User: The target is a recombinase family protein from Bacilli: MKIGYARVSTGLQNLDLQEDSLKSEGCQKIFTDKISGAKSKRPGLKNAIDFAREGGTIVVWQLDRLGRNMQDLITIVNLLNDRGISFYSIQENITMDKSSSTGQLMFHLFAAFAE

The starting antibody Fv, numbered sequentially along each chain, is: VH: EVQLQQSGPELVKPGASVKMSCKASGYTITSRIMHWVKQKPGQGLEWIGYIIPRYGIAKYNEKFKGKATLTSDKSSSTAYMELSSLTSEDSAVYYCARFGPMAYWGQGTLVTVSA VL: DIVMTQSPATLSVTPGDRVSLSCRASQSVGDNVHWYRQKSHESPRLLIKYANELASGIPSRFSGSGSGSDFTLSINSVEPEDVGVYYCQNDDIFTSTFGSGTKLEIK

Modelled complex:
Amino acid sequence: MKIGYARVSTGLQNLDLQEDSLKSEGCQKIFTDKISGAKSKRPGLKNAIDFAREGGTIVVWQLDRLGRNMQDLITIVNLLNDRGISFYSIQENITMDKSSSTGQLMFHLFAAFAE
Amino acid sequence: EVQLQQSGPELVKPGASVKMSCKASGYTITSRIMHWVKQKPGQGLEWIGYIIPRYGIAKYNEKFKGKATLTSDKSSSTAYMELSSLTSEDSAVYYCARFGPMAYWGQGTLVTVSA
Amino acid sequence: DIVMTQSPATLSVTPGDRVSLSCRASQSVGDNVHWYRQKSHESPRLLIKYANELASGIPSRFSGSGSGSDFTLSINSVEPEDVGVYYCQNDDIFTSTFGSGTKLEIK
């Protein structure tokens, strides 16, 4: 089961394009956050994770929709992995799941590069 | 088989600090997140926080910021929690635990703060 | 933050009784609720994951139900070894919250 997550900051963002991309990827439900600060609560992300369960996949349009900085992204991805939840980012075409040792390496390389 | 072996009981004076350990075996400590939980005598479970051992990233329940410090040493497969400025309110059993589909709990470390 | 409220605080039963323990979340948590039993002088043991999935090695007399904000742990026929304190848990990405516990006693 694919669960989409979309995030926009203050002001008008292209939420419709994120949602369209997530729908095209086969996401059956999409959760959203509209947040303006790095430390804002993320109820949409919490709901997405609660809904996905073990064996589900969280899909985002781009890595920076999931995490605002390297530490945040690493933290969230590791928490997903610990719960048996897979991850996919459309724009970077990056997949992380529990069977992907090579994928785990690729994720680390991309995260380091994005910094 | 997975095991979490915690250090023995501690009797400490008010104002001091204590550092307890949680040694992981049967898995690679850097593959999973380690949580810590407090239980005062006769009371319920209170989540302290977690550490991501691979990166040394720790997150804390707001109530324990400044009280608890979480660290790990991957070469010894051991996670640590240090409690500072001890008071009688810190007298409790402290557990390390893995959450998720294969939850495992250590046996607990009893900390007694003597008056 | 999520608050998990358990009721009753204490439940006294006779062996063989069917019992139900309640857990209410302060907001919807889907089915992301897990149940633990803690026997005296032991660490907690996982019984039910994701509201209704029986954990490995747990007897079939245990079951769970509910979604959203209201959850129930049921014991079909209580045995003396079931004495202990039962906790519900919501374990999300930002925090983990335990309920206050329900103590199960034998009359």
């Amino acid at each position: 089961m694919k669960i989409g997550y979309a995030r926009v900051s203050t002001g008008l963002q292209n939420l419709d394009l994120q949602e369209d991309s997530l729908k095209s990827e086969g996401c059956q439900k999409i959760f959203t956050d509209k947040i303006s600060g790095a430390k804002s609560k993320r109820p949409g992300l919490k709901n997405a994770i609660d809904f996905a369960r073990e064996g589900g996949t969280i899909v985002v349009w781009q890595l920076d929709r999931l995490g605002r900085n390297m530490q945040d992204l690493i933290t969230i991805v590791n928490l997903l992995n610990d719960r048996g939840i897979s991850f996919y980012s459309i724009q970077e075409n990056i997949t992380m799941d529990k069977s992907s040792s090579t994928g785990q390496l690729m994720f680390h390389l991309f995260a380091a590069f994005a910094e | 088989e997975v095991q979490l072996q915690q250090s023995g009981p501690e009797l400490v004076k008010p104002g001091a600090s204590v550092k307890m350990s949680c040694k992981a075996s049967g898995y690679t400590i850097t593959s999973r997140i380690m949580h810590w939980v407090k239980q005062k005598p006769g009371q319920g479970l209170e989540w302290i926080g977690y550490i991501i051992p691979r990166y040394g990233i720790a997150k804390y329940n707001e109530k324990f910021k400044g009280k608890a410090t979480l660290t790990s040493d991957k070469s010894s497969s051991t996670a640590y929690m240090e409690l500072s400025s001890l008071t009688s309110e810190d007298s409790a059993v402290y557990y390390c635990a893995r959450f998720g589909p294969m939850a495992y709990w250590g046996q607990g470390t009893l900390v007694t703060v003597s008056a | 933050d999520i608050v998990m409220t358990q009721s009753p605080a204490t439940l006294s039963v006779t062996p063989g009784d069917r019992v139900s323990l309640s857990c209410r979340a302060s907001q919807s948590v889907g089915d992301n609720v897990h149940w633990y039993r803690q026997k005296s002088h032991e660490s907690p043991r996982l019984l039910i994951k994701y509201a209704n999935e029986l954990a490995s090695g747990i007897p079939s007399r245990f079951s769970g139900s509910g979604s959203g904000s209201d959850f129930t742990l049921s014991i079909n026929s209580v045995e003396p070894e079931d004495v202990g304190v039962y906790y519900c848990q919501n374990d999300d990405i930002f925090t983990s919250t335990f309920g206050s516990g329900t103590k199960l006693e034998i009359k």

All structures and binding outcomes here are computed predictions, not measurements.

Gain, loss or no change from VH Y50R/P101L with VL N90D?

Advisor: Essentially no predicted change, so the starting design remains the incumbent. VH L101 keeps proline's contacts with target E54 and R83, adding G84 and a backbone hydrogen bond to D82. However, VH R50 gives up packing on target L79, and VL D90 loses the hydrogen bond to target K46. Gains and losses may cancel.

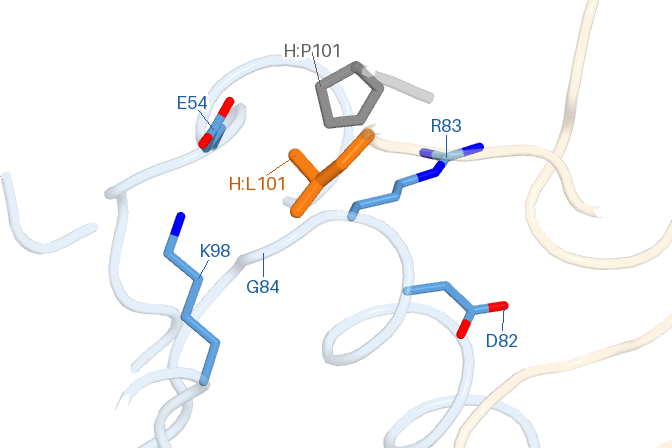
VH P101L near target E54, D82, R83 and G84, with the old side chain gray, the new one orange and target residues blue. In every panel, a dashed line is a polar contact in that particular model; the text counts only contacts that most of the models share.

User: If we make VH I33N with VL F94Y, do we lose affinity?

Advisor: Yes, predicted affinity falls sharply, and no reliable binding arrangement emerges. VH I33 sits against target N78, L79 and D82, and VL F94 against target R42. Polar asparagine may suit the surface around L79 poorly, but neither replacement is isolated.

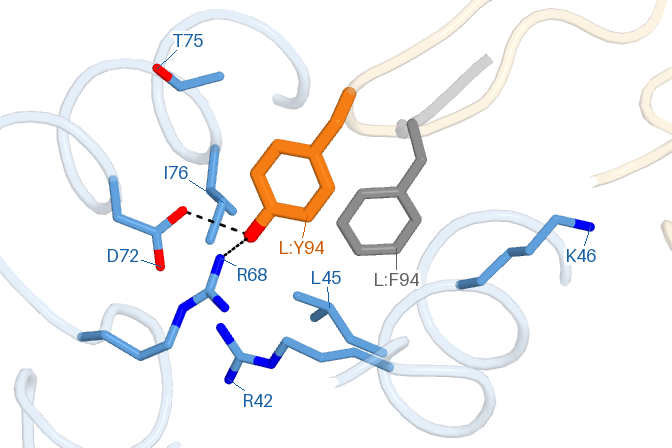
VL F94Y near target R42, L45 and I76.

User: Is the interaction likely to be reinforced by VL G30Y?

Advisor: Yes, it is predicted to be reinforced, and this variant becomes the incumbent. The CDR-L1 glycine has no consistent target contact, whereas tyrosine reaches target F31, N47, D50 and F51. Its ring probably helps by covering a partly aromatic patch that glycine cannot reach.

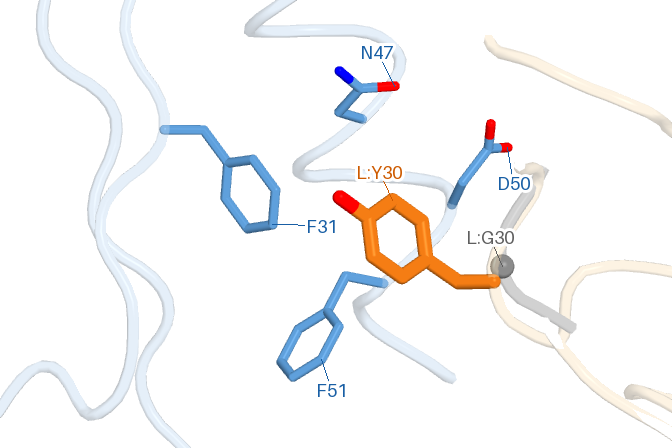
VL G30Y with target F31, N47, D50 and F51.

User: Does VH Y50F/R54K/P101L make this binder stickier?

Advisor: Yes, it is modelled as stickier, and all three replacements carry forward. In CDR-H2, F50 keeps target L79 and adds T75, while K54 merely grazes target G103, as arginine did T102. In CDR-H3, L101 again adds target G84. Elsewhere, VL D1 gains a salt bridge to target K41. Broader nonpolar packing plausibly helps, though no single replacement can take the credit.

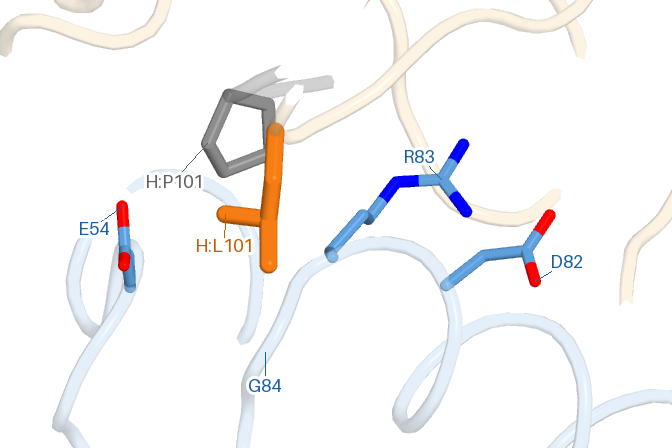
VH P101L with target E54, D82, R83 and G84.

User: I wonder whether VL K49Y/Y50W makes it a weaker binder.

Advisor: Yes, it is predicted to be weaker, so the incumbent stays. Framework K49 forms a salt bridge with target E54, which tyrosine only brushes. In CDR-L2, W50 contacts target D50, R53 and I85, but lacks Y50's packing and hydrogen bond with E54. New contacts, including VL N52 with target R53, apparently fail to compensate for the looser hold on E54.

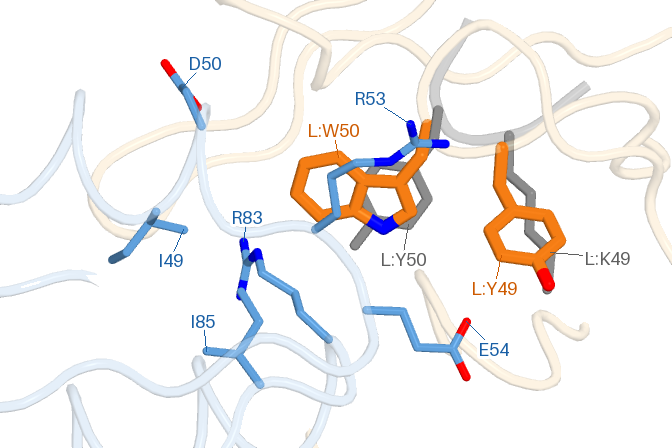
VL K49Y/Y50W near target D50, R53, E54 and I85.

User: Gain, loss or no change from VH K59E/G100R with VL D91N?

Advisor: A predicted loss. VH R100 packs against target D82 and hydrogen bonds to its backbone, where glycine hardly reaches. Yet D82 loses its salt bridge with VH R32 and its hydrogen bond with the VH I33 backbone. VH E59 also slips away from target T75, and neutral VL N91 gives up the salt bridge to target R83. The arginine may disturb the arrangement around D82, but the effects cannot be separated.

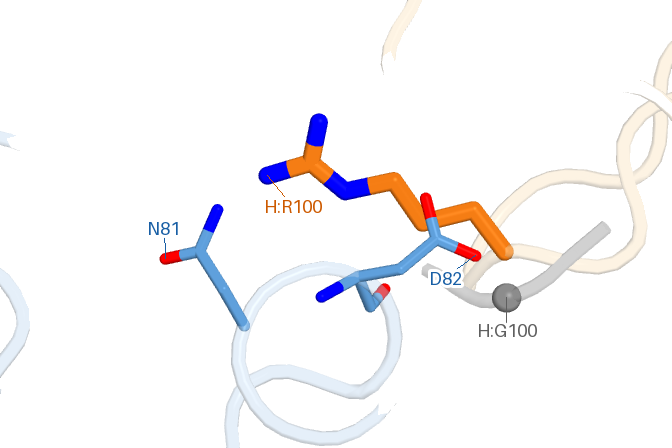
VH G100R beside target N81 and D82.

User: If we make VH S31Y with VL F94W, do we lose affinity?

Advisor: Yes, computed affinity falls. VH Y31 contacts target T102, whereas serine skims N81 and D82. VL W94 keeps target L45 but trades R42 for I76, and VL N90 loses its hydrogen bonds to target K46 and D50. The larger ring might unsettle CDR-L3, although either replacement could be responsible.

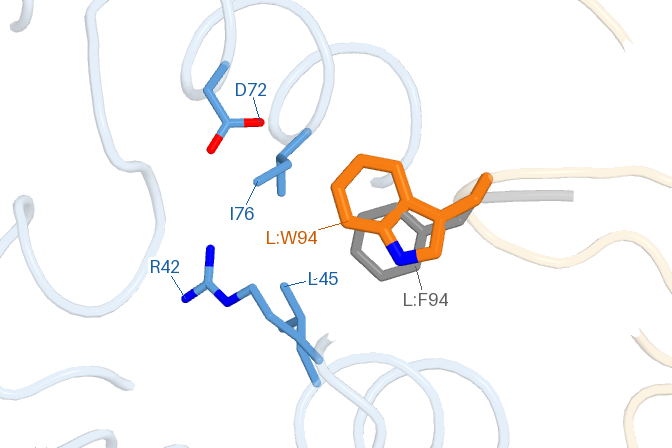
VL F94W near target R42, L45, D72 and I76.

User: Is VH Y55M likely to reinforce the interaction?

Advisor: No, it is expected to undermine it. This CDR-H2 tyrosine spans target I74 and M106, while methionine retains only I74. A broad, rigid ring seems to cover these hydrophobic residues better than a flexible chain.

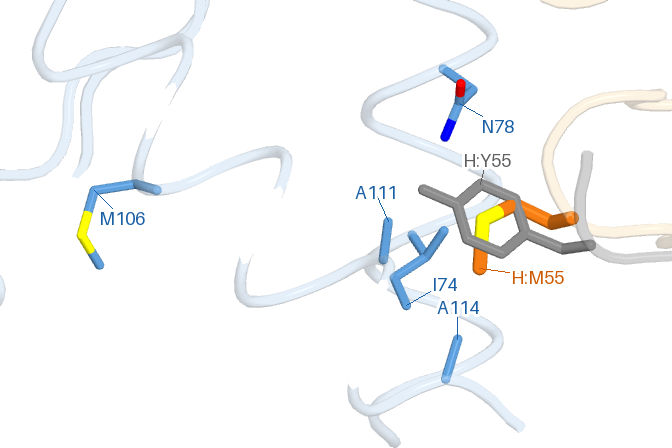
VH Y55M near target I74, N78 and M106.

User: Does VH I33D/Y55N make the binder stickier?

Advisor: No, it is predicted to be far less sticky, with no dependable placement on the target. In the incumbent, VH I33 covers target N78, L79 and D82, and VH Y55 covers target I74 and M106. Aspartate would put a negative charge beside D82, and asparagine would remove the ring, so both plausibly hurt.

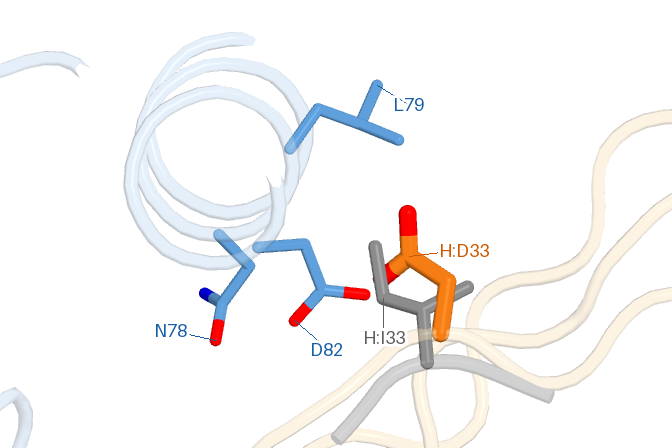
VH I33D, laid onto the incumbent's pose, with target N78, L79 and D82.

User: Might VH I52P/Y55R make it a weaker binder?

Advisor: Yes, far weaker in the prediction, and the complex is too uncertain to assign new contacts. Both original residues rest on one target helix, VH I52 on T75 and N78, and VH Y55 on I74. Proline may distort CDR-H2, while arginine brings charge to a hydrophobic patch.

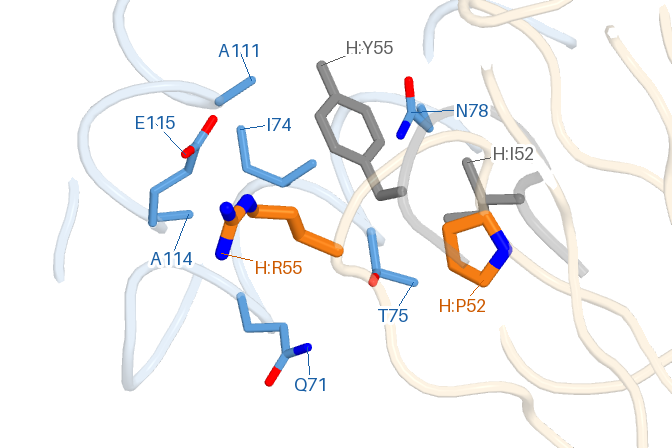
VH I52P/Y55R near target Q71, I74, T75 and N78.

User: Gain, loss or no change from VL I93D?

Advisor: A computed loss. This CDR-L3 isoleucine nestles among target I49, I76 and L79, whereas aspartate contacts K46 instead. VL F94 picks up target I76 and L79, but apparently cannot make up the difference. The hydrophobic cluster probably disfavors a carboxylate.

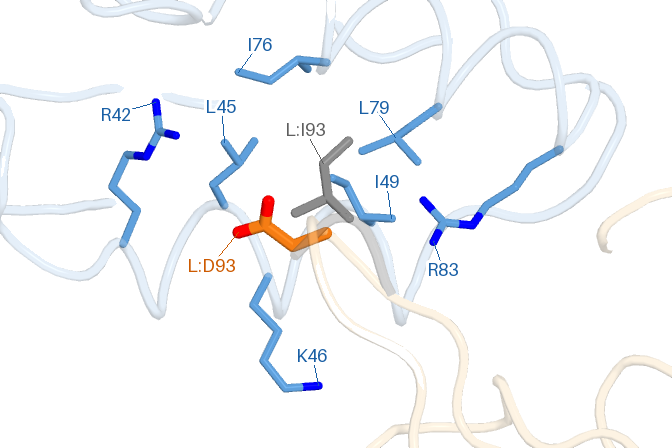
VL I93D with target K46, I49, I76 and L79.

User: If we make VH I33V with VL D91P, do we lose affinity?

Advisor: No, we gain predicted affinity, and this variant is the new incumbent. VH V33 preserves isoleucine's contacts with target N78, L79 and D82. VL P91 keeps the backbone hydrogen bond to target R83 but loses the salt bridge. VL F94 gains target I76, while other contacts disappear, including VH R32's salt bridge to target D82. The contacts do not explain the gain; proline might stiffen CDR-L3 favorably, but it is not tested alone.

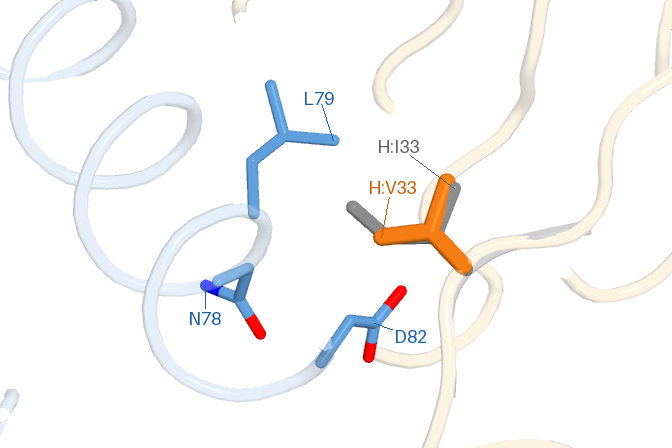
VH I33V against target N78, L79 and D82.

User: Is the interaction likely to be reinforced by VH Y55R alone?

Advisor: No, it is predicted to be severely undermined. Arginine keeps target I74 but exchanges M106 for F110. As with methionine, both the ring and the M106 contact are gone, and a charge in these nonpolar surroundings probably adds to the cost.

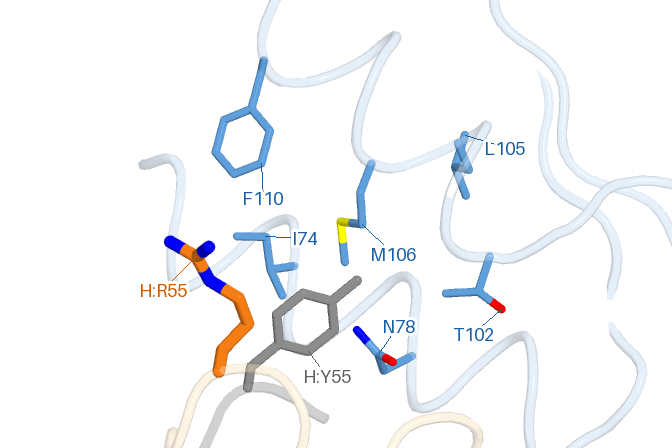
VH Y55R near target I74, M106 and F110.

User: Does VH A58T with VL D31E/D92S make it stickier?

Advisor: No, it is modelled as about equally sticky, so the incumbent stays. VH position 58 has no consistent target contact either way. VL E31 loses the salt bridge to target R53. VL S92 loses the one to target K46, but retains packing there and the backbone hydrogen bond to target R83. These two salt bridges therefore appear dispensable in this combination.

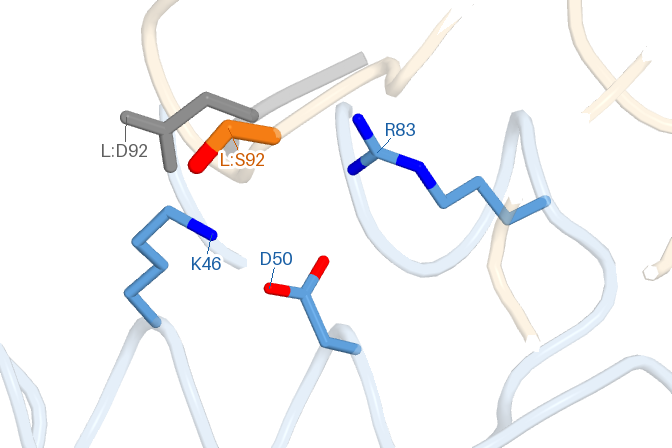
VL D92S with target K46, D50 and R83.

User: Could you tell me whether VL Y50A/I93K/F94S makes it a weaker binder?

Advisor: Yes, it is expected to be much weaker, and no trustworthy bound structure results. The incumbent sets VL Y50 against target R53, VL I93 against target I49 and L79, and VL F94 against target R42 and I76. Removing two rings and charging a hydrophobic position probably strips away too much packing.

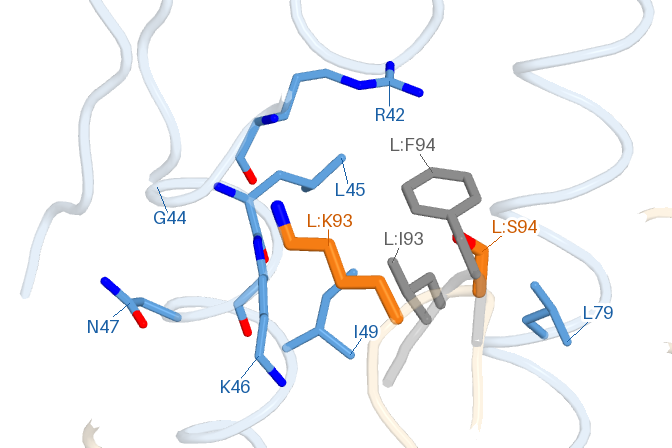
VL I93K/F94S, laid onto the incumbent's pose, near target R42, K46, I49 and L79.

User: Which design comes out best overall?

Advisor: The one carrying VH I33V/Y50F/R54K/P101L and VL G30Y/D91P. It is predicted to bind far better than the start, with a confidently modelled interface: VH: EVQLQQSGPELVKPGASVKMSCKASGYTITSRVMHWVKQKPGQGLEWIGFIIPKYGIAKYNEKFKGKATLTSDKSSSTAYMELSSLTSEDSAVYYCARFGLMAYWGQGTLVTVSA VL: DIVMTQSPATLSVTPGDRVSLSCRASQSVYDNVHWYRQKSHESPRLLIKYANELASGIPSRFSGSGSGSDFTLSINSVEPEDVGVYYCQNPDIFTSTFGSGTKLEIK

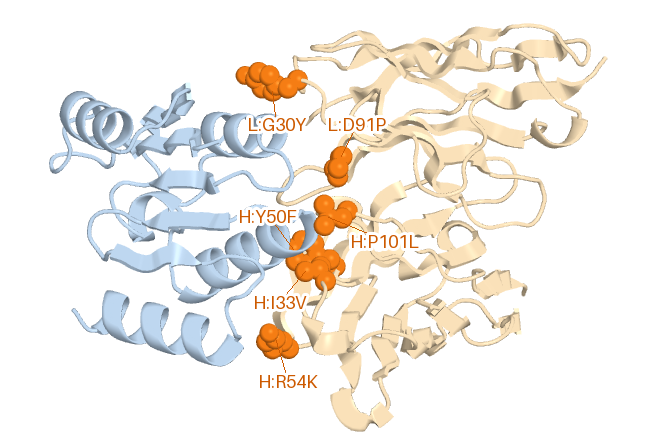
The final complex, with the target pale blue, the binder pale orange and side chains that differ from the start as orange spheres.

User: What does this target want from a binder?

Advisor: The predictions favor nonpolar and aromatic packing along its helices. Single replacements give the clearest evidence: tyrosine at VL 30 for target F31 and F51, tyrosine at VH 55 for target I74 and M106, and isoleucine at VL 93 for target I49 and L79.

Less directly, combined variants favor a branched nonpolar residue at VH 33 and phenylalanine at VH 50 near target L79, plus leucine at VH 101 and proline at VL 91 near target R83. They also support keeping VH I52 and VL K49, Y50 and F94. Hydrogen bonds from the binder's backbone to target D82 and R83 persist in the best design, while several salt bridges seem expendable.

The predictions disfavor charged or small polar side chains at VH 33, VH 55 and VL 93, and extra bulk that gains contacts by displacing existing ones.